Researcher: The target is the PH domain of human Rho guanine nucleotide exchange factor 39, and the site is a set of strands with their flanking loops.

The target sequence: WFLRQGWLLVVPPHGEPRPRMFFLFTDVLLMAKPRPPLHLLRSGTFACKALYPMAQCHLSRVFGHSGGPCGGLLSLSFPHEKLLLMSTDQEELSRWYHSLTWAIS

The starting minibinder, 74 residues long: MKFEVDTNELDIFVLVMPDDSNKPVAVFEYDKKKKKITQRRLERKKKGGEFVKLSLEDKEKVLKLIKEAYKASQ

Predicted starting complex, target first:
Amino acid sequence: WFLRQGWLLVVPPHGEPRPRMFFLFTDVLLMAKPRPPLHLLRSGTFACKALYPMAQCHLSRVFGHSGGPCGGLLSLSFPHEKLLLMSTDQEELSRWYHSLTWAIS
Amino acid sequence: MKFEVDTNELDIFVLVMPDDSNKPVAVFEYDKKKKKITQRRLERKKKGGEFVKLSLEDKEKVLKLIKEAYKASQ
């Protein structure tokens, strides 16, 4: 069911890394961003940007060894897209790695 | 520039960092199946400015490292 949510930096093919909110369930990973504020609305909702099927995900952690630069990267390969994810917090990235590994299993 | 290489079963990655920093400026990703290299830029010279530019020598080094890592995995 629901496993984890949080901010991760997405490393796109073009442009700089961008923060996105991720919601991880046992079967899907949802990527979202904050809805633009309307005059009458306060922030607190997210717009879905993409859904990723966890059953088709190939996950690895690269450069994640102790003392490695930047704390490592998570590479997620899906049939039609690849995600490259970062975090400034190595422990947060490790927790995401384990949760993602659990969802794939 | 400093370079670090890592691989998984699908891709070869090369991380590029300045000699005086461990904050990477780029990561190169070679997709072994599609045989395609993607350069993902990580850092700008200044906030809002242009990305840190890699020299032809830096890019040639990256290609050499990818070739060596691919050969080692065969």

How do they meet?

Modeller: The binder's strands and loops cover nonpolar target residues, including Val11, Val62, Phe63 and Leu84, and reach the polar Glu16, His58 and Lys82. Every structure and outcome here is computed, with nothing measured in a lab.

Researcher: Each round mutates the parent sequence, the best design so far. Does the binder bind better with E4V/F13K?

Modeller: No, it is predicted to bind far worse, with no reliable pose. In the parent sequence, Glu4 lies against target Phe63 and Pro69 and hydrogen-bonds to His65, while binder Phe13 covers target Val62 and Phe63. Lysine's charge probably suits that nonpolar patch poorly, though either mutation could contribute.

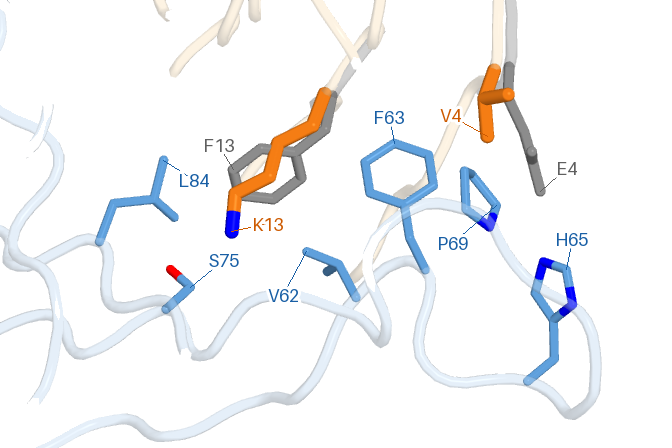
E4V/F13K overlaid on the earlier pose, with old side chains gray, new ones orange and target residues, including Val62, Phe63 and His65, blue. Throughout, dashed lines are the polar contacts of just the one model drawn; a bond that most other predictions lack is treated as absent in the text.

Researcher: Should L15F/P24Y bind worse than the parent sequence?

Modeller: Yes, far worse in the prediction, and its placement is uncertain. Binder Leu15 originally meets target Phe63 and Pro69, and the binder's loop residue Pro24 meets target Cys70. Aromatic rings may be too bulky there.

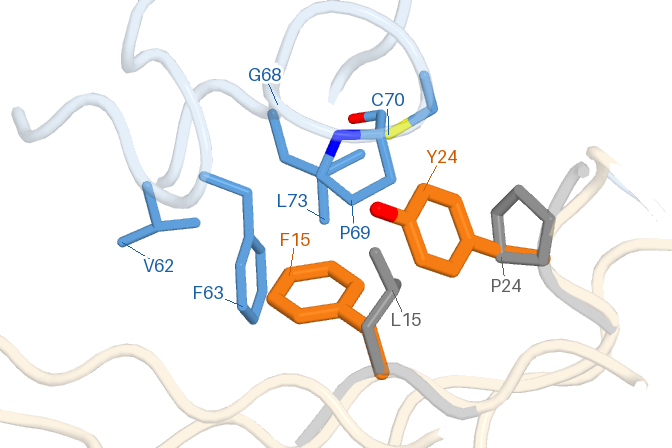
L15F/P24Y overlaid on the earlier pose, beside target Phe63, Pro69 and Cys70.

Researcher: What is the prediction for complex formation with E4A/N22Q?

Modeller: About the same, so the parent sequence stays. Binder Ala4 keeps target Phe63 but gives up Pro69 and the His65 hydrogen bond, suggesting those are dispensable. Binder residue 22 only grazes the target loop around Pro69, before and after.

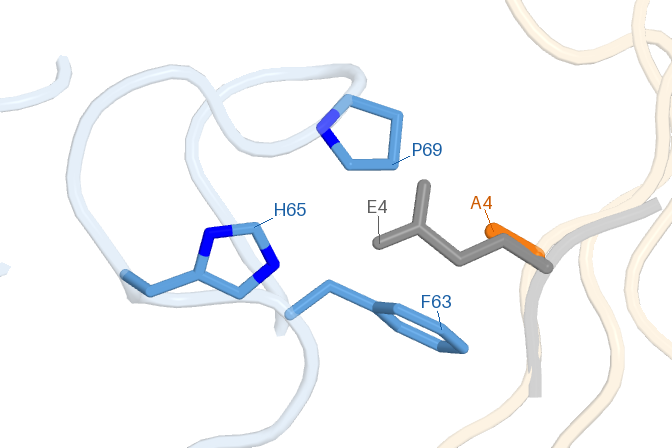
E4A beside target Phe63, His65 and Pro69.

Researcher: Does L10V/D11T improve binding?

Modeller: No, predicted binding is far worse, without a dependable pose. Binder Leu10 originally rests on target His58, and binder Asp11 forms a salt bridge with target Lys82. Valine's shorter reach and threonine's lack of charge could both matter.

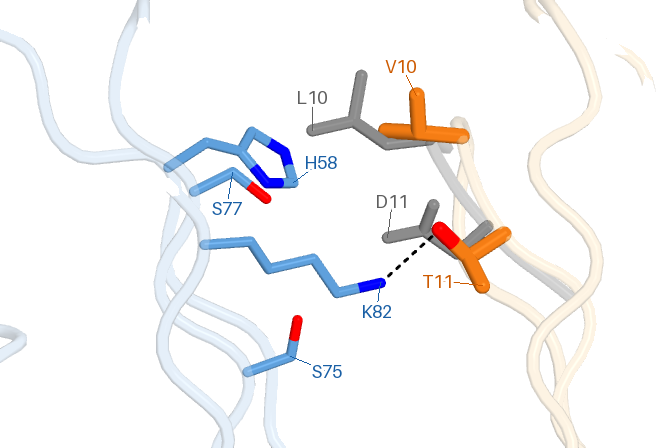
L10V/D11T beside target His58 and Lys82.

Researcher: Should we expect weaker binding from E4H/P24F?

Modeller: Yes, it is predicted to be weaker. Binder His4 keeps target Phe63 and Pro69 but loses the His65 bond, and binder Thr38 leaves target Pro13. E4A/N22Q tolerates those losses, so suspicion falls on binder Phe24, even though it touches target Pro69 as well as Cys70. The contacts don't settle it.

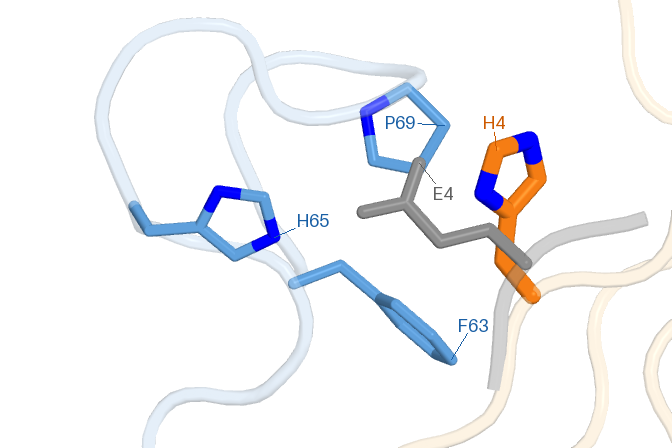
E4H beside target Phe63, His65 and Pro69.

Researcher: Predict the effect of R40H/S73E on complex formation.

Modeller: It is predicted to be favoured, and both mutations are carried forward. On the binder's fourth strand, His40 keeps arginine's packing against target Val11 and Leu84, but hydrogen-bonds to the backbone of Pro12 instead of Val11. Binder Glu29 gains a salt bridge to target Lys82, and binder Leu42 reaches target Pro17. Position 73, in the binder's helix, makes no lasting contact, so a better fit of the compact ring is plausible, though neither mutation is tested alone.

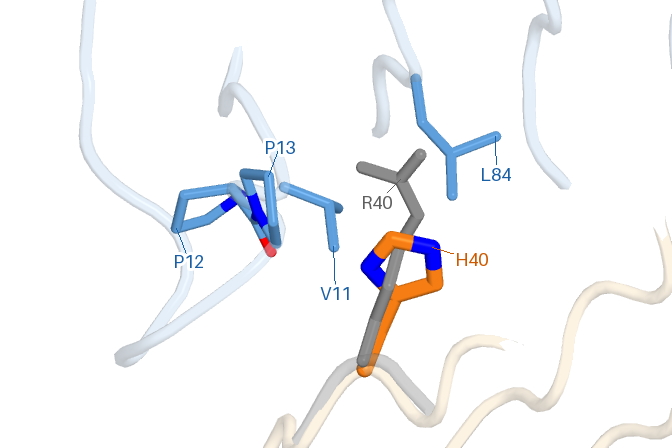
R40H beside target Val11, Pro12, Pro13 and Leu84.

Researcher: Does the new parent sequence bind better with N22Q/H40D?

Modeller: No, modelled binding is far worse, and no clear pose emerges. N22Q is tolerated alongside E4A, which points to binder Asp40. It replaces the ring against target Val11 and Leu84 with a carboxylate that is costly to bury.

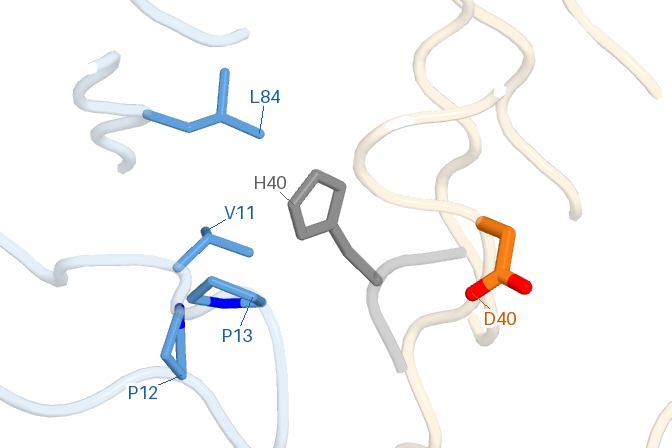
H40D overlaid on the earlier pose, beside target Val11, Pro12 and Leu84.

Researcher: Should L10I/F13I bind worse than the parent sequence?

Modeller: Yes, it is expected to bind far worse and cannot be placed reliably. Both binder positions stay hydrophobic, so shape seems to matter. Isoleucine branches near the backbone and may not reproduce leucine's fit on target His58, or phenylalanine's on target Val62 and Phe63.

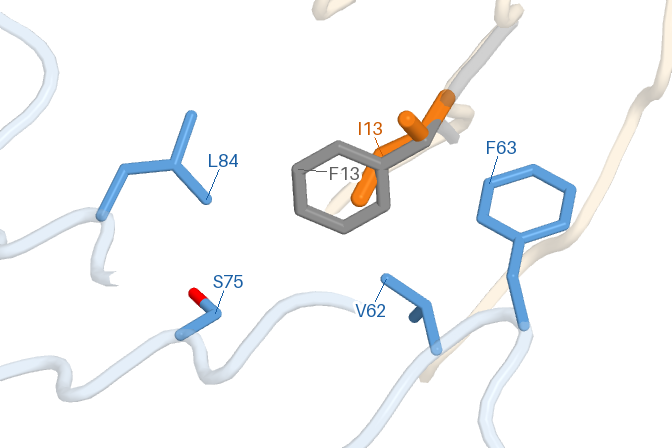
F13I beside target Val62, Phe63 and Leu84.

Researcher: How should D11N/R41V affect complex formation?

Modeller: It is predicted to be strongly disfavoured. Binder Asn11 holds target Lys82 by a hydrogen bond instead of a salt bridge, and binder Asp31 loses its bridge to that lysine too. Binder residue 41 only skims target Gly15 through Pro17 either way, so lost charge pairing is the likelier cause.

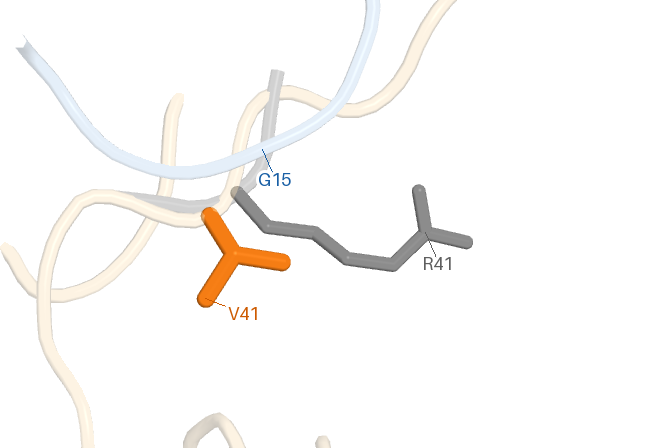
R41V beside target Gly15.

Researcher: Is binding better with E4K/L42E?

Modeller: No, the prediction is far worse, with an unsettled pose. Binder Leu42 originally sits against target Val11 and Pro17, a poor setting for glutamate. The charge reversal at binder position 4, next to target Phe63, may also hurt.

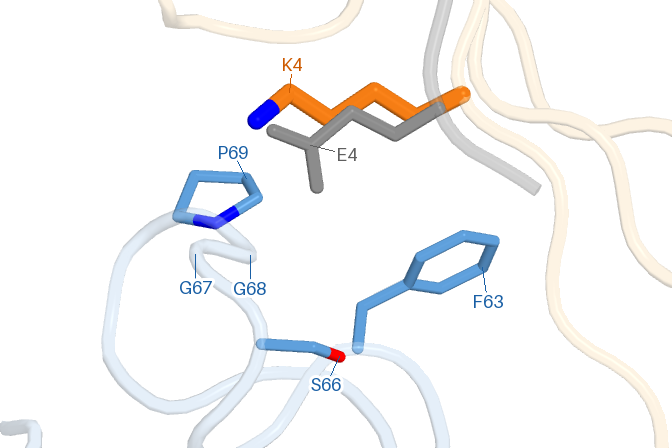
E4K beside target Phe63 and the Ser66 to Pro69 stretch.

Researcher: Would F13L/N22I weaken binding?

Modeller: Yes, greatly, according to the prediction, which offers no trustworthy pose. Binder Asn22 hardly reaches target Pro69, so I suspect the loss of the binder's Phe13 ring from target Val62 and Phe63.

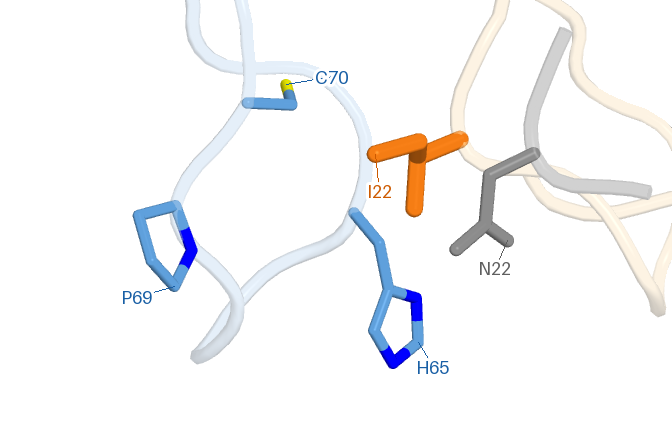
N22I beside target His65, Pro69 and Cys70.

Researcher: What does L15A/R44M do to complex formation?

Modeller: It is predicted to favour it, and this becomes the parent sequence. Ala15, on the binder's second strand, keeps target Phe63 but releases Pro69. Binder Met44 trades arginine's salt bridge with target Glu16 for packing against Leu9 and Pro17, which suit a flexible nonpolar chain. Target Glu16 now meets binder Arg41 and Lys45, the latter through a backbone hydrogen bond, while binder Phe51 loses contact. Either mutation could supply the gain.

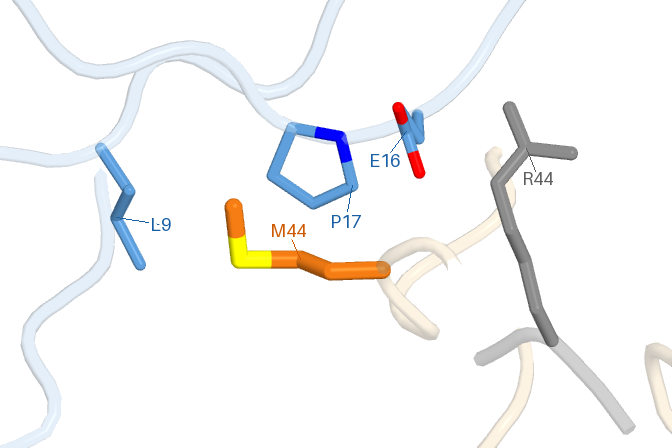
R44M beside target Leu9, Glu16 and Pro17, with the old binder overlaid on the new pose.

Researcher: Does L10R/V27I bind better?

Modeller: No, far worse by prediction. Binder Arg10 still lies on target His58, adding a hydrogen bond to it and contact with Ser77, and binder residue 27 stays on target Leu73. Elsewhere, binder Glu4 gains contacts, but binder Asn22, Arg41 and Leu42 lose target Pro69, Glu16 and Val11, respectively. The local gains may come at the expense of overall fit.

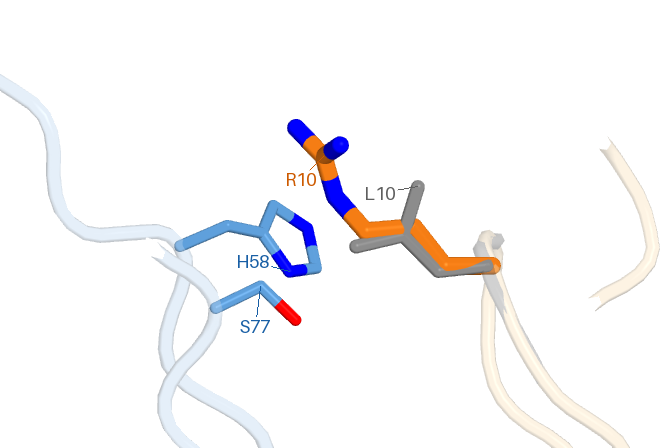
L10R beside target His58 and Ser77.

Researcher: Should P24R/E29Q bind worse than the parent sequence?

Modeller: No, it is predicted to bind better, and both mutations are kept. Where proline touches target Cys70, binder Arg24 lies along target Phe63 and hydrogen-bonds to the Gly71 backbone, plausibly using both its long stem and its polar tip. Gln29, on the binder's third strand, gives up the salt bridge to target Lys82, but binder Asp11 and Asp31 retain theirs. The mutations' separate effects are unknown.

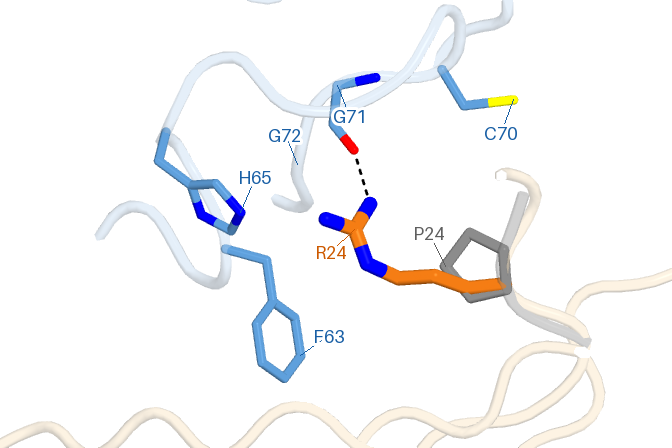
P24R beside target Phe63, Cys70 and Gly71.

Researcher: Predict the effect of T7V/N22D on complex formation.

Modeller: It is predicted to be essentially unaffected, and the mutations are not kept. Binder position 7 makes no stable target contact in either form, and binder Asp22 rests on target Pro69 as asparagine now does.

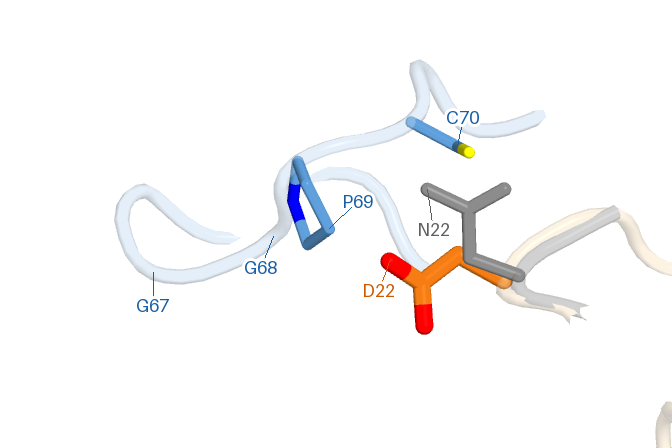
N22D beside target Gly67 through Cys70.

Researcher: Does E43Q/M44S strengthen binding?

Modeller: No, computed binding is worse. Binder Ser44 hydrogen-bonds to target Glu16 but loses methionine's hold on Leu9 and Pro17. Binder residue 43 remains peripheral, so the lost nonpolar packing probably explains the drop.

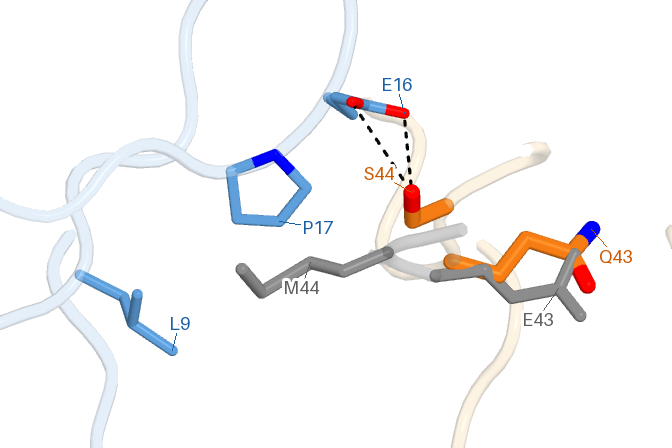
E43Q/M44S beside target Leu9, Glu16 and Pro17.

Researcher: Should N8L/F13Y bind worse?

Modeller: No, it is predicted to bind about the same, so the parent sequence stands. Binder Tyr13 preserves the ring's contacts with target Val62, Phe63 and Leu84, and adds a hydrogen bond to Ser75. Binder Leu8 exchanges a hydrogen bond with target Ser60 for packing against Val62.

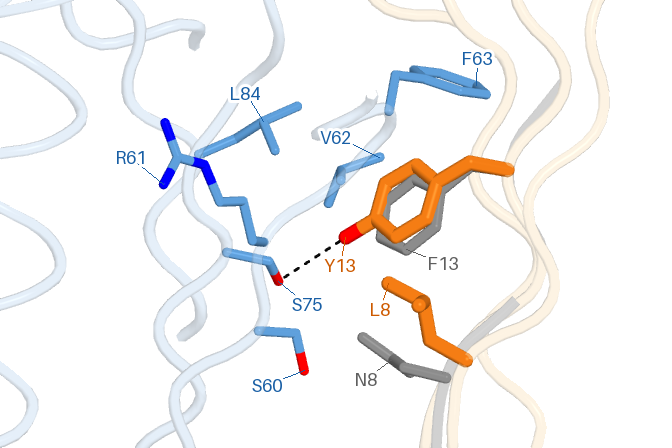
N8L/F13Y beside target Ser60, Val62, Phe63 and Ser75.

Researcher: How should H40Y/M44R affect complex formation?

Modeller: It is predicted to be strongly disfavoured. Binder Tyr40 spreads over target Val11, Pro12, Pro13 and Leu84 but lacks histidine's backbone hydrogen bond. Binder Arg44 regains the salt bridge to target Glu16 while leaving Leu9 and Pro17, and binder Glu9 loses its bond to target His58. Both mutations may contribute.

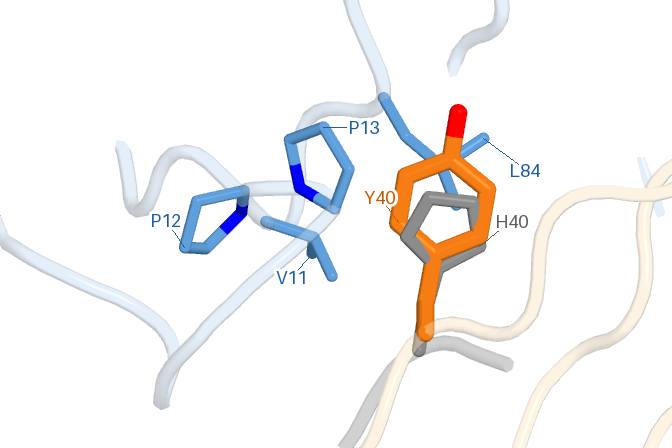
H40Y beside target Val11, Pro12, Pro13 and Leu84.

Researcher: Which design is best overall?

Modeller: The one carrying L15A/P24R/E29Q/R40H/R44M/S73E. It is predicted to bind far better than the start, with a confidently modelled interface.

Its sequence: MKFEVDTNELDIFVAVMPDDSNKRVAVFQYDKKKKKITQHRLEMKKKGGEFVKLSLEDKEKVLKLIKEAYKAEQ

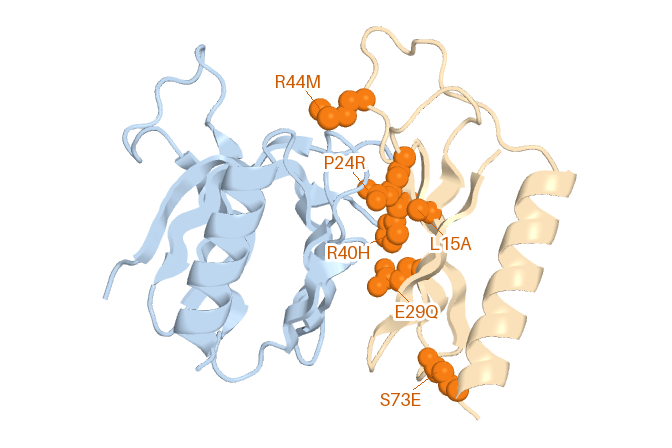
The final complex, with the target pale blue, the binder pale orange and side chains that differ from the start as orange spheres.

Researcher: What does this target want from a binder?

Modeller: The mutations come in pairs, so individual preferences are inferred. The predictions favour phenylalanine or tyrosine at binder position 13, over target Val62, Phe63 and Leu84. They favour binder Asp11 and Asp31 around target Lys82, and binder Leu10 against target His58.

Along the target's loops, they favour binder His40 and Arg24, which combine packing with hydrogen bonds to the backbone of target Pro12 and Gly71, respectively, and a nonpolar binder Met44 on target Leu9 and Pro17. Alanine suffices at binder position 15, and position 22 accepts several polar side chains.

They disfavour designs that remove the ring at binder position 13, neutralise 11, replace Leu10, put acids at 40 or 42, or put large aromatics at 24 or 40. An added hydrogen bond is no guarantee of better predicted binding, especially when packing is lost with it.